# A nanobody against a bacterial plasmid stabilization protein

A glutamate sat at the heart of the site on this bacterial plasmid stabilization protein, on a helix where acidic side chains gave way to a hydrophobic patch.

Target sequence: MSRPCRFAPPAENDLEDIALFIAADSPRRALSFVAELRAHCARIVDQPEAYPLREEYGAGIRITVHGRYLIFHAIRDDALVIERILHGARHLDWVRL

Starting nanobody sequence: ELQLVESGGGLVQAGGSLTVSCAASGRGFSSSTMGWSRQAPGKERELVAGISSTGRTLYADTVKGRFTISRDNAKNTLYLQMNSLKPEDTAMYYCAAVVKESDGILEIYWGQGTQVTVSG

Here is the predicted structure of the unmutated complex.
Amino acid sequence: MSRPCRFAPPAENDLEDIALFIAADSPRRALSFVAELRAHCARIVDQPEAYPLREEYGAGIRITVHGRYLIFHAIRDDALVIERILHGARHLDWVRL
Amino acid sequence: ELQLVESGGGLVQAGGSLTVSCAASGRGFSSSTMGWSRQAPGKERELVAGISSTGRTLYADTVKGRFTISRDNAKNTLYLQMNSLKPEDTAMYYCAAVVKESDGILEIYWGQGTQVTVSG
């Protein structure tokens, strides 16, 4: 049985920020990239424990890589919650979950 | 369904200040993430500043401390206050809005741009 997947409010904000950033170069690429990110997050739901724990970023936090972005996720109340999506080189110092 | 019109560009001396504005009409302004991008001659367009619907801001390193993005949801207007302007800030400045439509799909709207020219 597949578990629910949801984006925490900060992760939804991250998606909008990413779209805005990429749209400076290409609006079509911004939309397709957000769709790629959402599709990748849907694949995490299938095997969420396949990703190593990185609890220096918070209890139960795991990280999945998508291009230059890091997807921070955890199981909360039997749902996969996408907590943040941040550019790896620019945003690591801002991760406090 | 959201239309964006920039204004306030012009010629300014290096070290000077200028505010550009983006007036929005239609639906979705107050829930949108908005930003300013710029394109200088011969260069790619780059994001300068962004502001979320809740007021969280981000800035390109090249403008931090000099530029301030703000929004007035009652007037459906986005602002960029530009201080300590340099000739390298010369560009066409574009307003953008990222609006979440039904089913979570994002739509992106752009204005026509306003020219800012900084002379030394």

All structures and outcomes here were predicted by a model, and none was measured. Numbering runs sequentially along each chain, without an antibody scheme.

That glutamate, Glu16, lay against the binder's CDR1 and CDR3 loops. CDR2 reached target Asp17, while the binder's framework covered target Leu20, Phe21 and Ala24.

## Round 1: K100R

Binder Lys100, in CDR3, formed a salt bridge with target Glu12 but lay near the like-charged Arg38. For K100R, the model expected binding to rise, and the variant became the current lead.

Arg100 hydrogen-bonded to the backbone of target Glu12, formed a salt bridge with Glu16 and packed against both. Its broad guanidinium group probably spanned this acidic stretch better than lysine's compact amine.

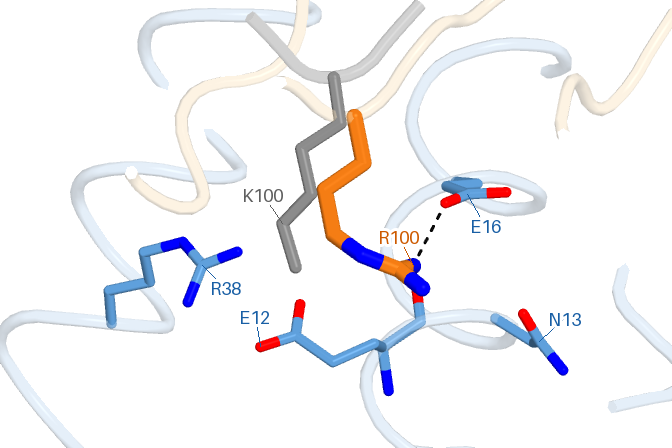
K100R, with the old side chain gray, the new one orange, and target Glu12, Asn13, Glu16 and Arg38 blue. These views use one predicted model apiece and draw its polar contacts as dashes; only those that persist from model to model count as bonds in the text.

## Round 2: R100E+I108V

In CDR3, Arg100 engaged target Glu12 and Glu16, while Ile108 rested on target Ala23 and Leu31. Against the current lead, R100E+I108V was computed to be strongly negative for binding.

No reliable complex emerged. Charge repulsion and thinner hydrophobic packing were both plausible causes.

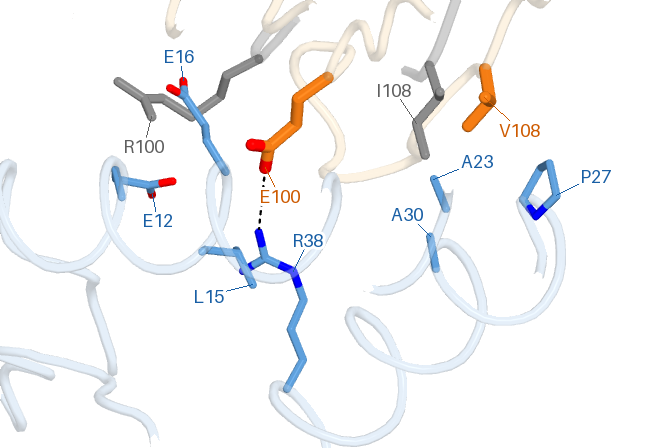
R100E+I108V near target Glu12, Glu16, Ala23 and Pro27.

## Round 3: M34V+R100K

Met34 in CDR1 grazed target Leu20, and binder Arg100 lay across the target glutamates. Our model estimated that M34V+R100K diminished binding.

Val34 still grazed Leu20, while Lys100 paired only with Glu12. Binder Leu106 lost target Glu16, and binder Leu58 gained target Asp17. Given round 1, losing arginine was the likelier cause.

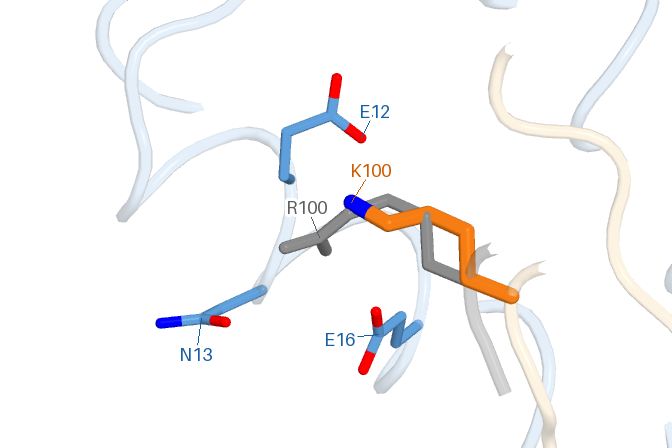
R100K beside target Glu12, Asn13 and Glu16.

## Round 4: L58I+G104L

Leu58 in CDR2 leaned on target Trp94, and the backbone of Gly104 in CDR3 hydrogen-bonded to target Arg38. With L58I+G104L, the binder was predicted to bind less avidly.

Ile58 had no lasting partner. Leu104 kept the backbone bond, and binder Asp103 also bonded to Arg38 through its backbone. These mixed changes did not clearly explain the decline.

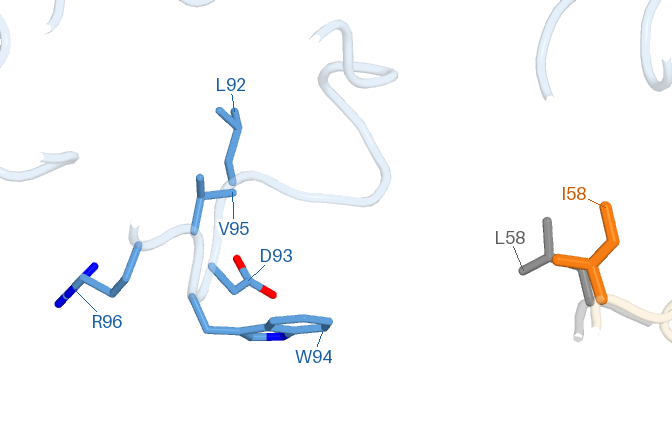
L58I near target Trp94 and its neighbours.

## Round 5: I105L

Ile105 in CDR3 made no consistent contact with the target. When introduced into this binder, I105L had essentially no effect on predicted binding, so the current lead stayed.

Leu105 was equally unengaged, which probably made the shifted branch point unimportant.

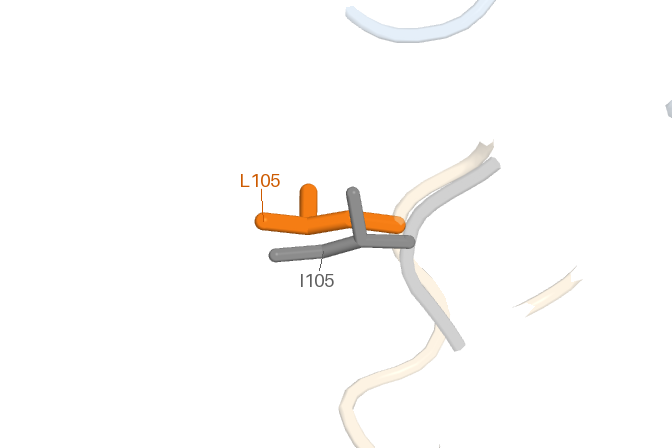
I105L, with no target residue close enough to draw.

## Round 6: L58D+I108Y

Binder Leu58 touched target Trp94, and binder Ile108 sat against target Ala23 and Leu31. Should L58D+I108Y be made, the model forecast, recognition would deteriorate sharply.

The binder could not be placed with confidence. Tyrosine may have crowded the hydrophobic patch, or aspartate may have been repelled by the acidic helix.

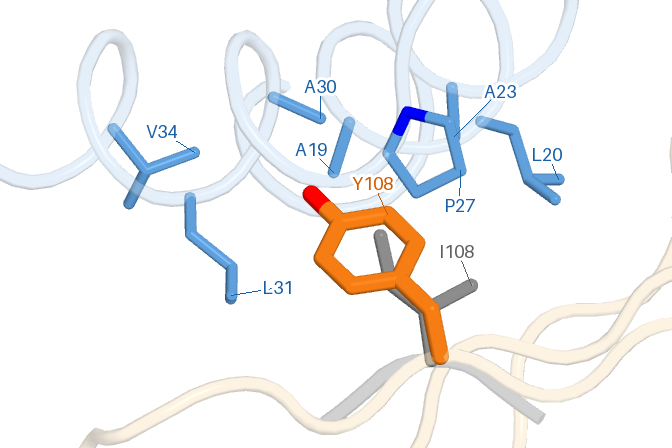
I108Y among target Ala23, Pro27, Leu31 and Val34.

## Round 7: M34L+T57F

Binder Met34 only brushed target Leu20, and Thr57 in CDR2 had no regular partner. For M34L+T57F, the model expected binding to hold, and the pair was not kept.

Leu34 brushed Leu20 in turn, and Phe57 apparently found nothing to pack its ring against on the target.

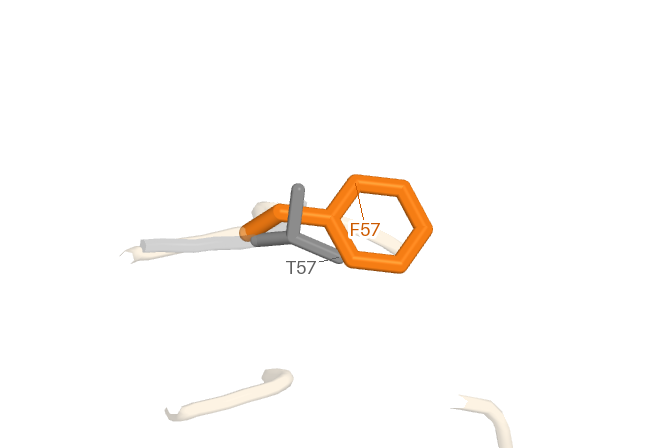
T57F, with no target residue within drawing range.

## Round 8: V98I+L106V

In CDR3, Val98 packed against target Glu16, Ala19 and Leu20, and binder Leu106 against target Leu15, Glu16 and Val34. The computed outcome of V98I+L106V was heavily negative for binding.

The arrangement became uncertain. In a snug interface, adding or removing even one carbon could have spoiled the fit.

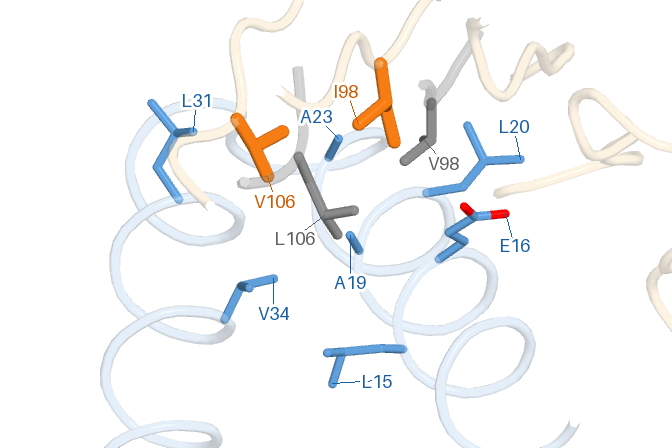
V98I+L106V beside target Leu15, Glu16, Ala19, Leu20 and Val34.

## Round 9: G35V+S52H

Gly35 in CDR1 lay just within reach of target Leu20, while Ser52 in CDR2 held no stable contact. Our model estimated that G35V+S52H greatly diminished binding.

No trustworthy structure resulted. Both edits added bulk, and either might have obstructed the target helix.

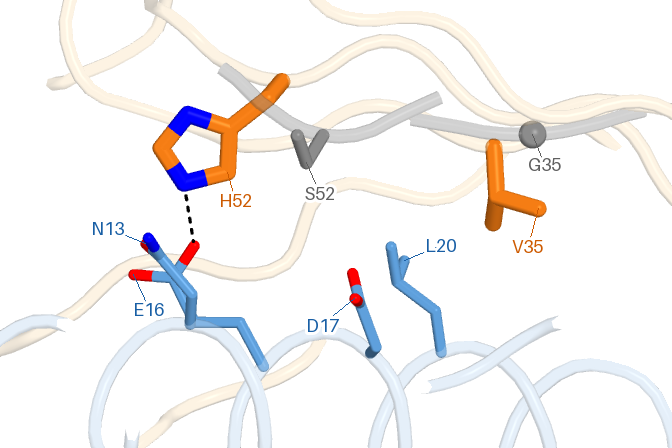
G35V+S52H near target Asn13, Glu16, Asp17 and Leu20.

## Round 10: L58K+L106M

Binder Leu58 met target Trp94, and binder Leu106 met target Leu15, Glu16 and Val34. With L58K+L106M, the binder was expected to bind much as before, leaving the current lead in place.

Lys58 formed a salt bridge with target Asp17, and Met106 packed against target Glu16, Leu31 and Val34. Binder Gly104 lost its bond to target Arg38, so gains and losses may have cancelled.

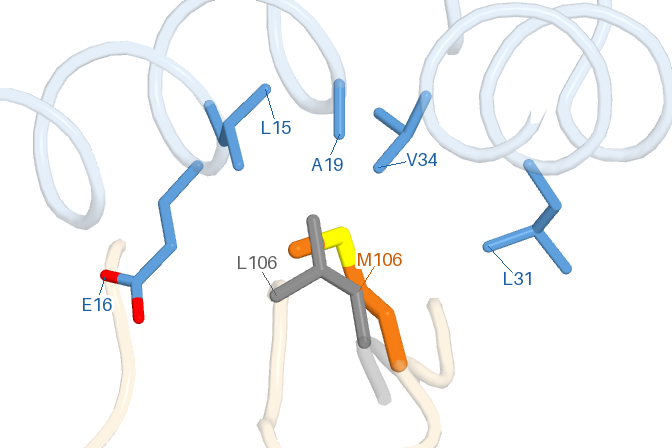
L106M among target Leu15, Glu16, Leu31 and Val34.

## Round 11: T33S+G35A

Thr33 in CDR1 hydrogen-bonded to target Glu16 and packed against it and Leu20, which binder Gly35 skimmed. Introduced together, T33S+G35A severely impaired modelled binding.

The model found no convincing placement. Either losing threonine's methyl group or gaining alanine's could have disturbed the fit around Leu20.

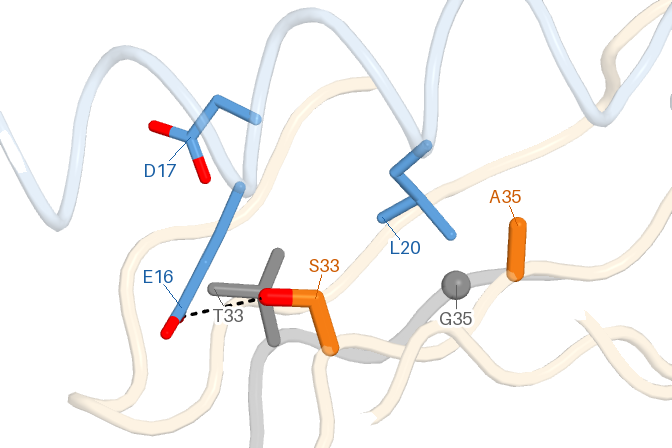
T33S+G35A beside target Glu16, Asp17 and Leu20.

## Round 12: G35Y

Binder Gly35, in faint contact with target Leu20, was now changed alone. With G35Y made, recognition was predicted to deteriorate drastically.

No dependable complex was obtained. Glycine's value probably lay in the room it left for Leu20, though it may also have suited the nanobody's own fold.

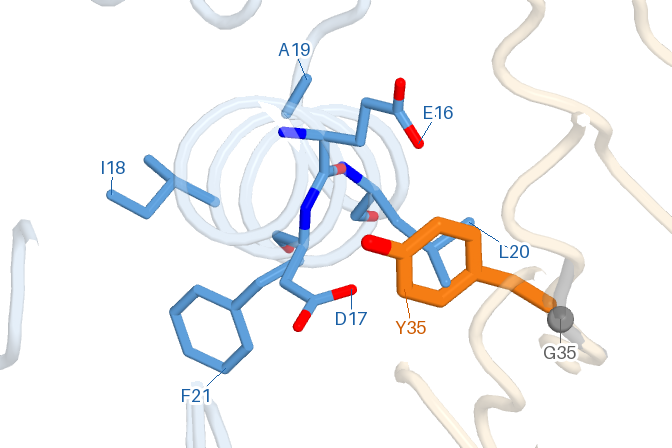
G35Y laid onto the earlier design's pose, near target Asp17, Leu20 and Phe21.

## Round 13: V98Y

Binder Val98 nestled against target Glu16, Ala19 and Leu20. For V98Y, the model expected binding to fall steeply.

The new contacts could not be assigned. An aromatic ring was probably too large for a space that suited valine.

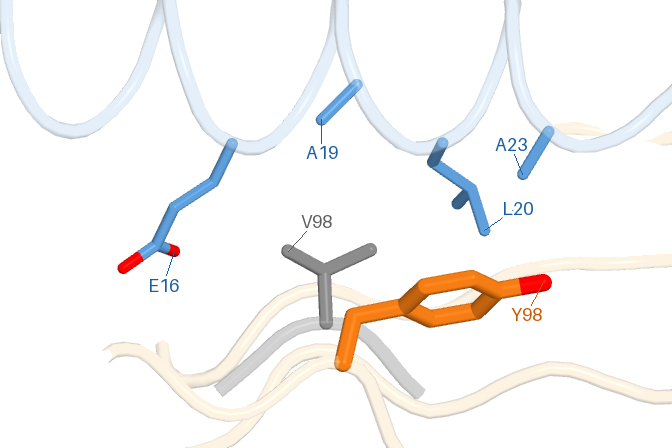
V98Y against target Glu16, Ala19, Leu20 and Ala23.

## Round 14: M34L+L58N

Binder Met34 lightly touched target Leu20, and binder Leu58 rested on target Trp94. M34L+L58N was computed to be positive for binding, and both edits joined K100R in the current lead.

Leu34 kept the light touch, while Asn58 had no steady partner. Packing against Trp94 therefore seemed dispensable, but the contacts did not explain the gain, and neither edit was tested alone.

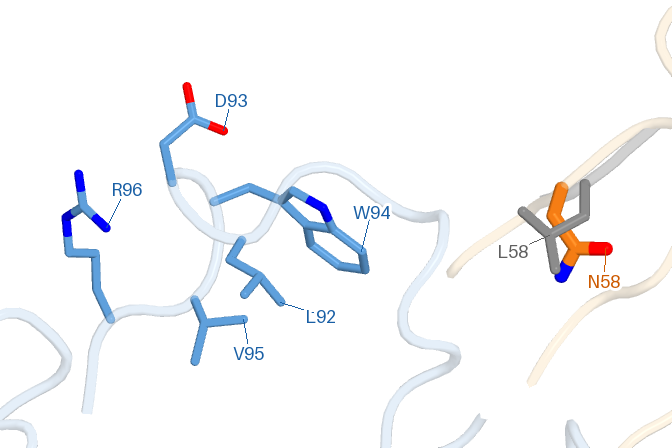
L58N near target Asp93, Trp94 and Val95.

## Round 15: G35L+L106A

Binder Gly35 bordered target Leu20, and binder Leu106 now packed against target Glu16 and Val34. Our model estimated that G35L+L106A weakened binding severely.

The geometry was left unresolved. Crowding at position 35 would fit round 12, although shortening Leu106 may also have removed useful packing.

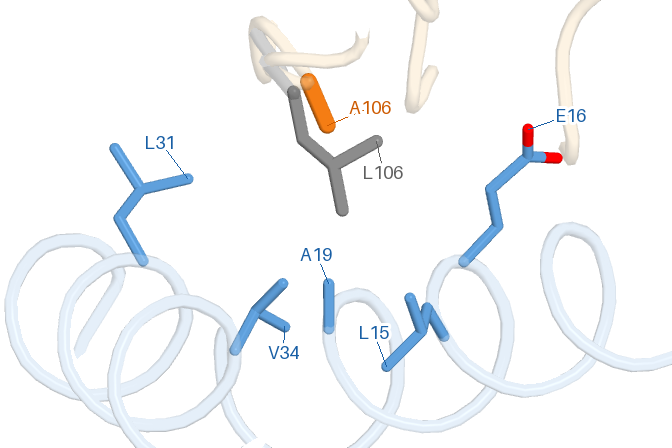
L106A laid onto the earlier design's pose, near target Leu15, Glu16 and Val34.

## Round 16: T54V+E101L

Neither Thr54 in CDR2 nor Glu101 in CDR3 touched the target consistently. With T54V+E101L, the binder was predicted to bind more avidly, and both edits entered the current lead.

Val54 just reached target Asn13, Leu101 stayed unengaged, and binder Arg56 now lay near the like-charged target Arg84. These contacts offered little explanation, though removing a negative charge may have helped against an acidic site.

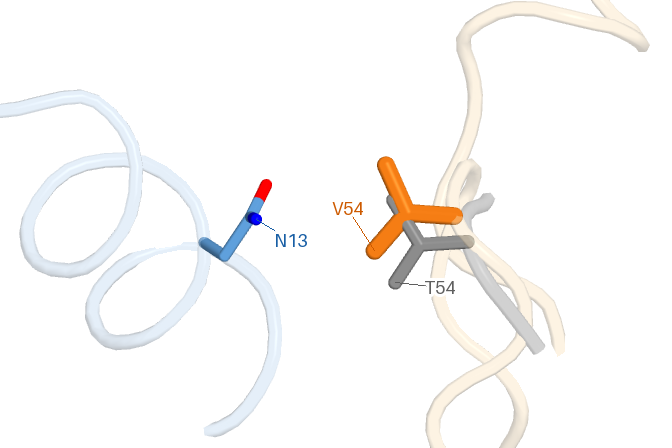
T54V beside target Asn13.

## Round 17: N58G+R100H

Binder Asn58 now grazed target Asp17, and binder Arg100 formed salt bridges with target Glu12 and Glu16. When introduced, N58G+R100H greatly impaired predicted binding.

Gly58 made no stable contact. His100 packed against and hydrogen-bonded to both glutamates, without salt bridges. Binder Trp110 gained target Pro27, and binder Arg56 left target Arg84. Since histidine is mostly neutral, lost charge pairing was a plausible cause, though N58G may have contributed.

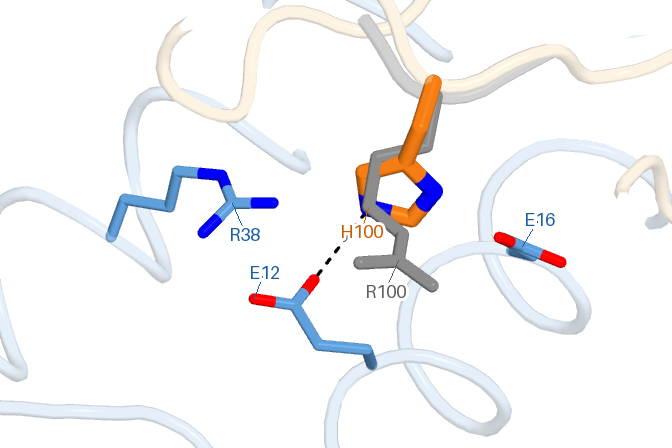
R100H near target Glu12, Glu16 and Arg38.

## What this target wants

The best design came from round 16 and carried M34L+T54V+L58N+K100R+E101L. It was predicted to bind far better than the starting nanobody, with moderate confidence in the modelled interface.

Final sequence: ELQLVESGGGLVQAGGSLTVSCAASGRGFSSSTLGWSRQAPGKERELVAGISSVGRTNYADTVKGRFTISRDNAKNTLYLQMNSLKPEDTAMYYCAAVVRLSDGILEIYWGQGTQVTVSG

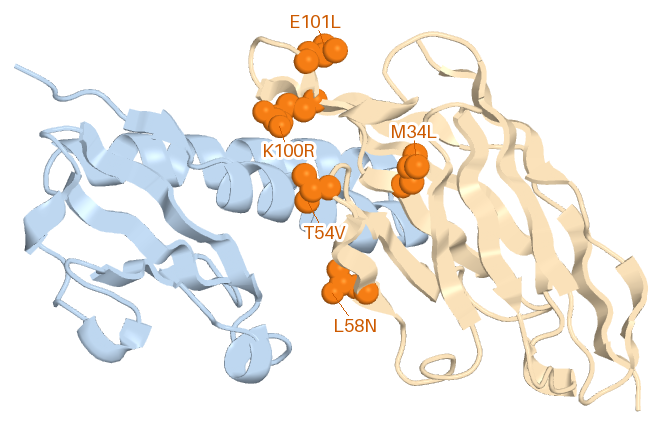
The final complex, with the target pale blue, the binder pale orange and side chains that differ from the start as orange spheres.

The predictions favored charge pairing along the acidic part of the helix. Arginine was the best residue tried at binder position 100, facing target Glu12 and Glu16. Nearby, binder Thr33 hydrogen-bonded to Glu16, binder Arg56 paired with target Asp17, and the backbone of binder Gly104 held target Arg38.

Over the hydrophobic patch, they favored keeping the binder's aliphatic Val98, Leu106 and Ile108, although methionine appeared tolerable at 106. Framework Arg45, Leu47 and Trp110 completed the packing but were never varied.

The predictions argued against an acidic or neutral residue at binder position 100, a large ring at 98, and resizing at 108, though only the result at 98 came from a single edit. They also favored keeping binder Gly35, since every variant with a side chain there fared far worse.